The starting design is a 118-residue nanobody that sits against a largely helical surface of its target, a DUF309 domain-containing protein from Rhodobacterales. All the structures and binding effects here are computed predictions, not laboratory measurements.

Target sequence: MRHALPPHAYIPGQTQRHNEAQFDEIISSIPSVIDFETLQTLSAFHTALNYMQHGFHWEAHEILEAIWMNTAQNSIERLFSQCIIHLANANLKHIMKRETATQKIMAQANALSAEIGRRAPDSLAVTEIQKLFSKHAL

Starting nanobody: QVQLVESGGGMVQPGGSLRLSCAASGFTFSDFIMSWVRRAPGKGPEWVSTISRNGRLTNYADSVKGRFTISRDNAKNTLYLQMNSLKPEDTALYYCAALRLLLLEYHWGQGTQVTVSS

Modelled complex:
């Protein structure tokens, strides 16, 4: 990973917000057009996954949203990145003890995972989303 | 009271320019990704452009790339769309939309009409 963990996890209502520019270097490294193969090699993507693994779910969402912005409308990589955003968001709500919100967001993540499977069966996207669910699904 | 109010539409000849504005109130504007979406007569919604919360990332539909420029002023809670080299195909009702993925929150305006005709 090219980037350090954030200095703290932002948990709304419990900890401080980050500086507005905190993630600018990571976000500026994201290319303007991302297909699925490119996504798998991005240091920003792997940084976001590392953040999720260490409990920095809001911070992962910030990076993943920037990645999502650079995927094509209606693409597999858009569904994939949005699904991971929902996994990060569900884990954040879970930490905040917001279980009704957690369940609603997990339902969205599950629906996107199913859509990936329907549109691209037996694809790498299916394999990779399943790995992420095994680590992060609630 | 969440409000998104579009303005700046009108009639213009092909090749002309218009600048649309969308004034936001009742929510924290800088927390939202903002988009322009259009609906031509008898057609479904077509995504036009999206801008990130801090304004640094933008994206455009291929049909408008190079002709339209999205921007935002978070101090004024306003979204803009500069439309140049307008074509009859750009005729539509233009909506601004606010999206906050963290909370699954969407807001839409009522739209402003753009008509490109000779």
């Amino acid at each position: 990973m090219r980037h350090a963990l954030p200095p703290h996890a932002y948990i709304p209502g419990q900890t401080q917000r980050h500086n507005e520019a905190q993630f600018d270097e990571i976000i500026s490294s994201i290319p303007s057009v991302i297909d699925f193969e490119t996504l798998q090699t991005l240091s920003a993507f792997h940084t976001a996954l590392n953040y999720m693994q260490h409990g920095f779910h809001w911070e992962a969402h910030e990076i993943l949203e920037a990645i999502w912005m650079n995927t094509a409308q209606n693409s597999i990589e858009r569904l994939f990145s949005q699904c991971i955003i929902h996994l990060a968001n569900a884990n954040l709500k879970h930490i905040m003890k917001r279980e009704t919100a957690t369940q609603k967001i997990m339902a969205q993540a599950n629906a996107l995972s199913a859509e990936i499977g329907r549109r691209a069966p037996d694809s790498l996207a299916v394999t990779e989303i399943q790995k992420l669910f095994s680590k992060h699904a609630l | 009271q969440v409000q998104l109010v579009e303005s700046g539409g009108g009639m213009v000849q092909p090749g002309g320019s218009l600048r649309l504005s969308c004034a936001a109130s009742g929510f924290t504007f800088s927390d939202f990704i903002m988009s322009w979406v259009r609906r031509a007569p008898g057609k479904g919604p077509e995504w036009v452009s999206t801008i990130s919360r801090n304004g640094r990332l933008t994206n455009y539909a291929d049909s408008v790339k190079g002709r339209f420029t999205i921007s935002r002023d978070n101090a004024k809670n306003t979204l803009y769309l500069q439309m140049n080299s307008l074509k009859p195909e750009d005729t539509a009702l233009y909506y601004c939309a606010a999206l906050r993925l963290l909370l699954l929150e969407y807001h839409w305006g009522q739209g402003t009409q753009v008509t490109v005709s000779s």

Numbering runs sequentially along each chain, without an antibody scheme. The binder's three CDR loops gather around target W68 and M69: L99 and L101 lie against the tryptophan, T50 and L57 against the methionine, and I33 against both. Binder R53 and R56 pair with acidic target residues, while framework W47 rests on target Q73. Each variant is compared with its parent sequence, the best design so far.

Binder I51, in CDR2, only grazes target M69. Is I51F favourable or unfavourable for binding?

Prediction: Unfavourable. The variant has no reliable modelled pose, so there are no new contacts to explain the loss. The larger ring may disturb how CDR2 sits.

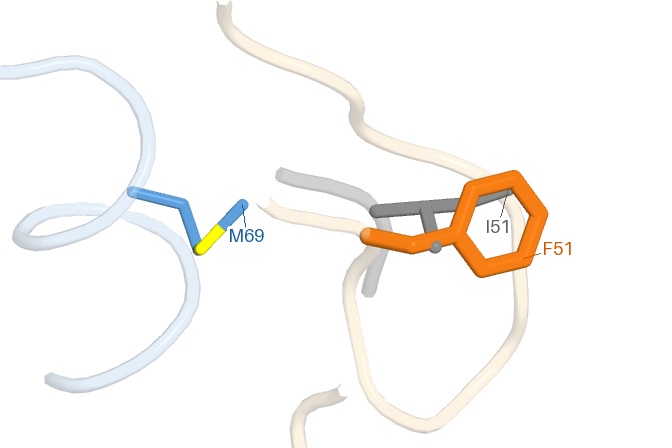
I51F beside target M69, with the old side chain in gray, the new one in orange and the target's residues in blue. In every panel, a dashed line is a polar contact in that particular model; the discussion ignores those that don't recur across predictions.

In CDR1, binder I33 nestles against target E65, W68 and M69. Does binding survive I33F intact?

Prediction: No, it weakens. The nanobody can no longer be placed with confidence. Isoleucine is already closely surrounded, and a rigid aromatic ring probably needs more room.

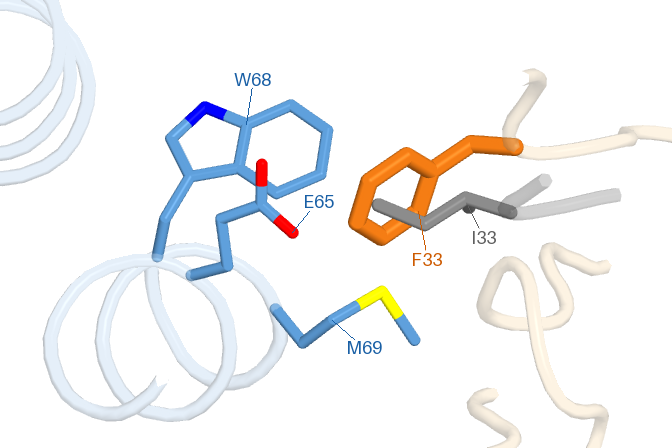
I33F with target E65, W68 and M69.

Binder R53, in CDR2, forms salt bridges with target E62 and E65. How is binding affected by R53T?

Prediction: Negatively. No dependable pose emerges. Threonine is short and uncharged, so the likely cost is the loss of arginine's pairing with those glutamates.

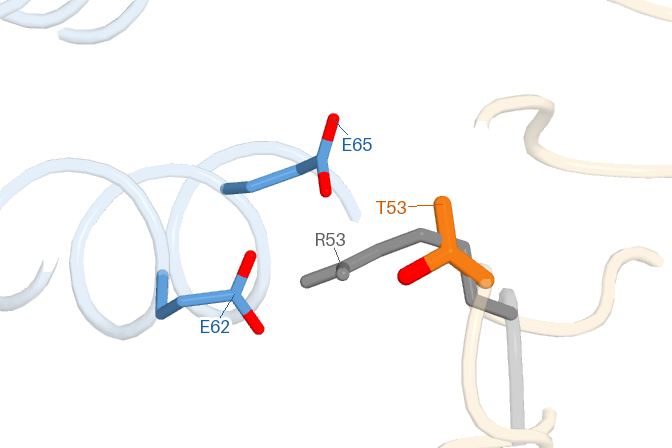
R53T with target E62 and E65.

Binder T50, also in CDR2, leans on target M69. Is T50L a replacement I'd regret ordering?

Prediction: No, binding improves greatly. L50 keeps the M69 contact and also reaches target W68. In this parent, the longer side chain may help by filling space beside those nonpolar residues. T50L is carried forward.

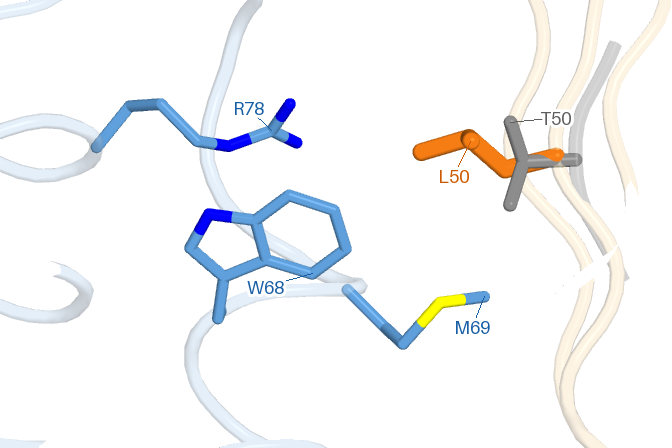
T50L with target W68, M69 and R78.

Further along CDR2, binder R56 makes a salt bridge with target D24. Would swapping the parent sequence for the R56D variant improve our hit?

Prediction: No, it's a setback. D56 has no consistent contact with the target. Reversing the charge removes the salt bridge and probably adds repulsion between the aspartates.

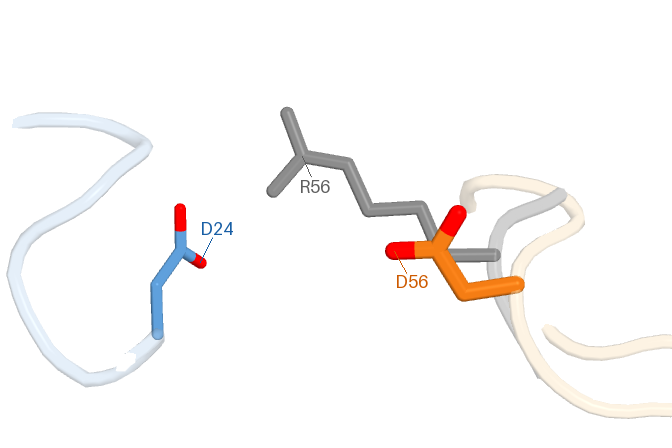
R56D with target D24.

In the parent sequence, L104 of the binder's CDR3 lies against target K104, I105 and Q108. Is L104M favourable or unfavourable for binding?

Prediction: Unfavourable. Methionine keeps those partners and adds target H86, so the contacts alone don't explain the decline. Branched leucine may simply fit better than a more flexible chain.

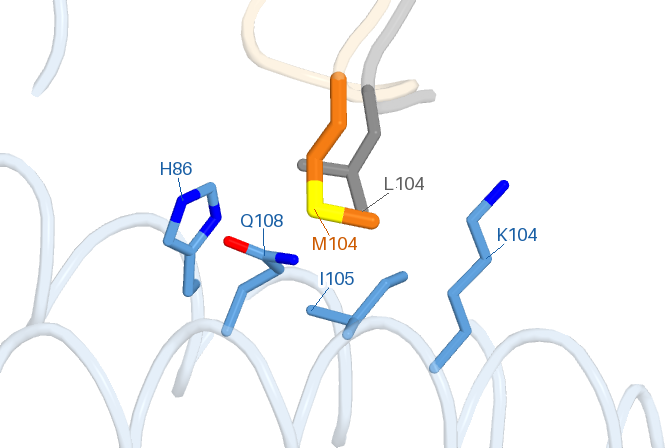
Binder L104M with target H86, K104, I105 and Q108.

Back in CDR1, binder I33 still touches target E65, W68 and M69. Does binding come through I33W intact?

Prediction: No, it weakens sharply. The pose becomes uncertain, as it does with phenylalanine. Both aromatic replacements suggest that space is tight here.

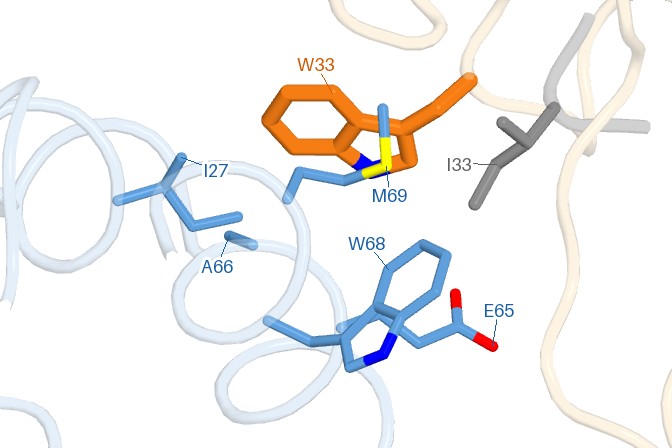
I33W with target I27, E65, A66, W68 and M69.

Binder L104 offers a nonpolar surface to target K104, I105 and Q108. What does L104Q do to binding?

Prediction: It weakens it greatly, leaving no trustworthy pose. A polar amide is probably a poor partner for target I105. Together with the methionine result, this suggests that both shape and hydrophobicity matter.

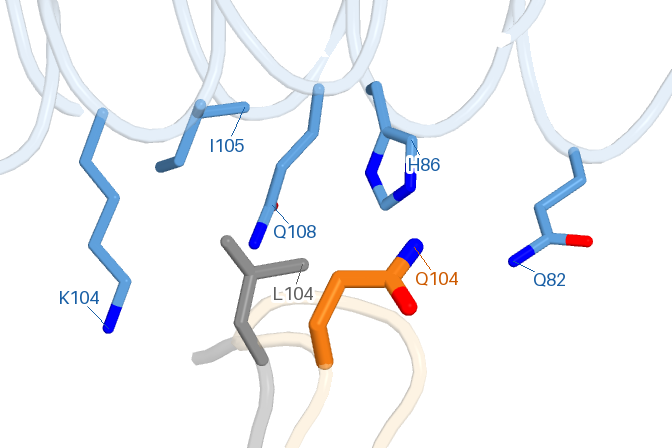
Binder L104Q with target Q82, H86, K104, I105 and Q108.

The parent sequence retains the salt bridge from binder R56 to target D24. Would I regret ordering R56K?

Prediction: Not really; binding is about the same. Lysine only brushes D24, which suggests that a compatible charge matters more than a firm salt bridge. The parent keeps R56.

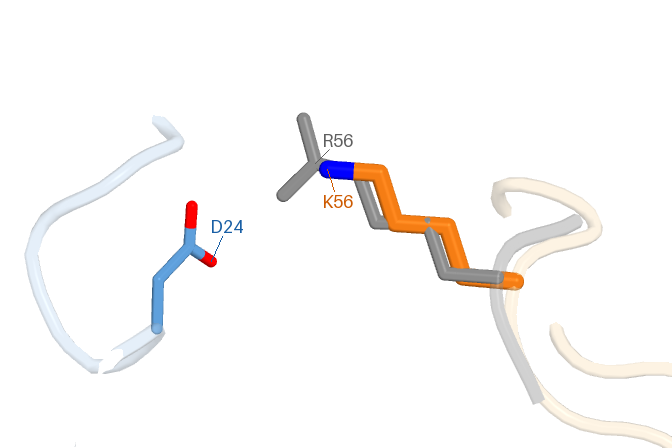
R56K with target D24.

Binder S52, in CDR2, makes glancing contact with target M69. Would moving to the S52I variant improve our hit?

Prediction: No, it's a large setback. The complex has no convincing modelled arrangement. Isoleucine branches close to the backbone and may crowd a spot that suits little serine.

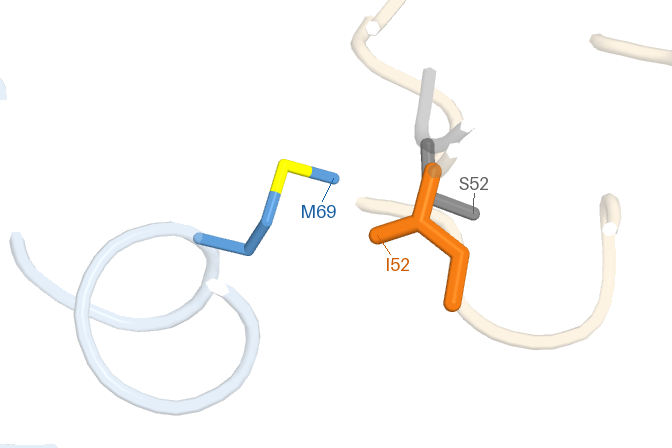
S52I with target M69.

Binder S52 therefore stays, just skimming target M69. Is the unbranched replacement S52M favourable or unfavourable for binding?

Prediction: Strongly unfavourable. M52 does settle against target I27 and M69, so its contacts don't account for the drop. Both replacements are larger than serine and lack its hydroxyl, and either difference could upset the loop.

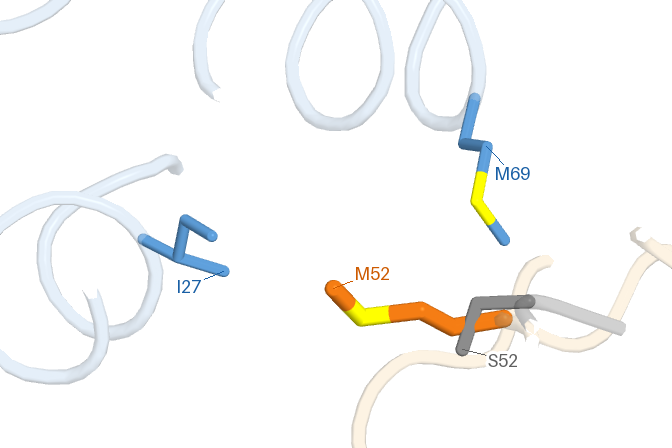
S52M with target I27 and M69.

In CDR3, binder L101 presses against target W68 and I85, and its backbone hydrogen-bonds to target N89. Does binding survive L101I intact?

Prediction: No, it weakens. I101 retains only W68. Elsewhere, binder L50 loses target M69 and binder L104 loses target I105, although binder S52 gains packing with M69 and the L102 backbone picks up the bond to N89. Moving a side chain's branch point seems enough to shift the wider interface.

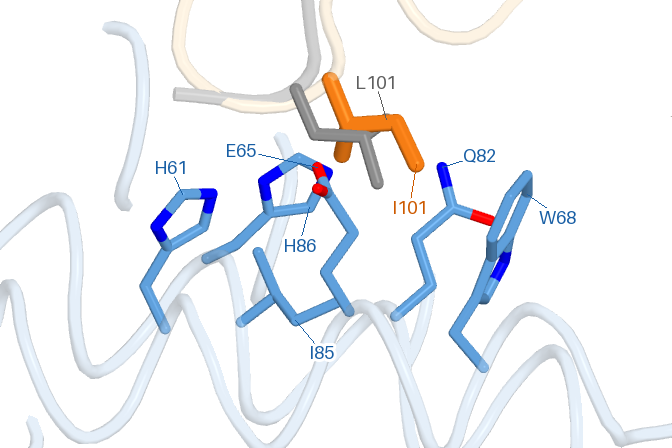
L101I with target H61, E65, W68, Q82, I85 and H86.

Binder R100, in CDR3, has no lasting contact with the target. How is binding affected by R100N?

Prediction: Very positively. N100 makes no lasting contact either, but binder S52 now rests against target M69. The effect appears indirect, perhaps through the shape of CDR3, and the contacts leave its cause open. The parent sequence becomes T50L+R100N.

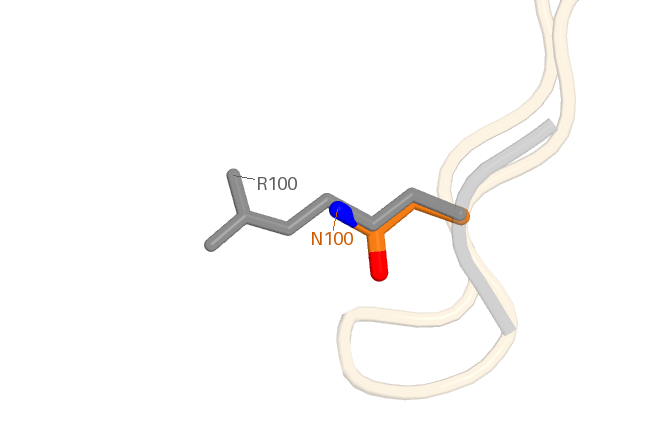
R100N, with no target residue near enough to be drawn.

Binder L102, in CDR3, sits against target W58, H61 and N89. Is L102R something I'd regret ordering?

Prediction: No, it improves binding. R102 gives up N89 but still lies along W58 and H61, adding hydrogen bonds to H61 and the W58 backbone, plus a salt bridge with target E62. Arginine's long stem probably preserves the packing while its charged tip finds polar partners. L102R joins the parent sequence.

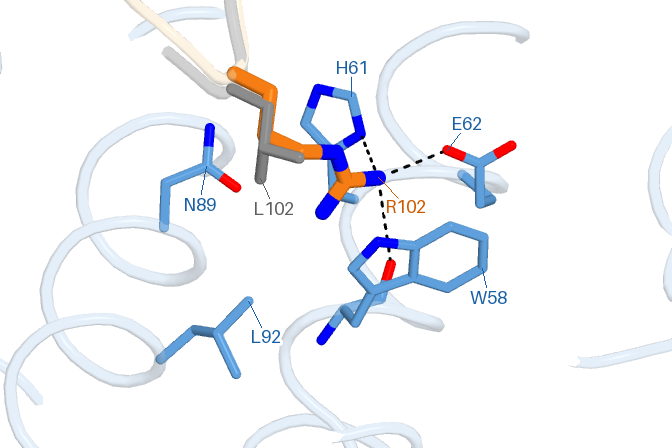
L102R with target W58, H61, E62, N89 and L92.

In CDR2, binder L50 touches target W68 and M69. Would trading the parent sequence for the L50D variant improve our hit?

Prediction: No, it's a lateral change. D50 keeps M69 and loses W68, while binder N59 exchanges a hydrogen bond to the target's T71 backbone for one to N70. That adjustment, or the changed CDR3, may make leucine's reach dispensable. The parent keeps L50.

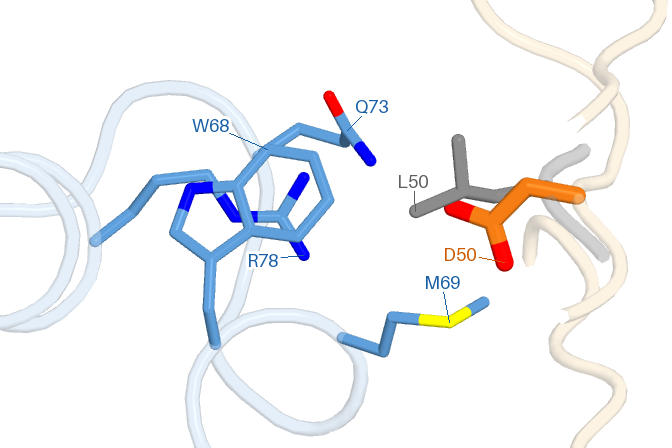
L50D with target W68, M69, Q73 and R78.

The best design overall is T50L+R100N+L102R. It is predicted to bind far better than the starting nanobody, with a confidently modelled interface.

Final sequence: QVQLVESGGGMVQPGGSLRLSCAASGFTFSDFIMSWVRRAPGKGPEWVSLISRNGRLTNYADSVKGRFTISRDNAKNTLYLQMNSLKPEDTALYYCAALNLRLLEYHWGQGTQVTVSS

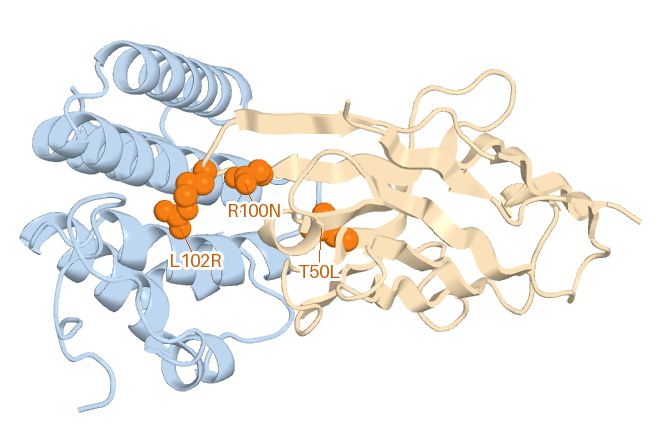
The final complex, with the target in pale blue, the binder in pale orange and the side chains changed by T50L+R100N+L102R as orange spheres.

So what does this target want? The predictions favour close, mostly aliphatic packing around target W68 and M69, supplied by binder I33, L50, L57, L99 and L101, with N59 hydrogen-bonding to the nearby target backbone. Shape matters: leucine is preferred to isoleucine at binder position 101, and to methionine or glutamine at 104. Position 50 is less strict, since leucine far outperforms threonine in the starting design, yet aspartate matches leucine in the final one.

They also favour positive charge facing the target's acids: arginine at binder positions 53 and 102 for the E62 and E65 patch, and arginine or lysine at 56 for D24. At binder position 100, asparagine is much preferred to arginine despite having no steady partner.

The changes to avoid, on these predictions, are aromatic rings at binder positions 33 and 51, bulky nonpolar replacements for S52, a short neutral residue at 53 and a negative charge at 56. Touching more of the target is not enough by itself: methionine adds contacts at both 52 and 104, and predicted binding falls each time.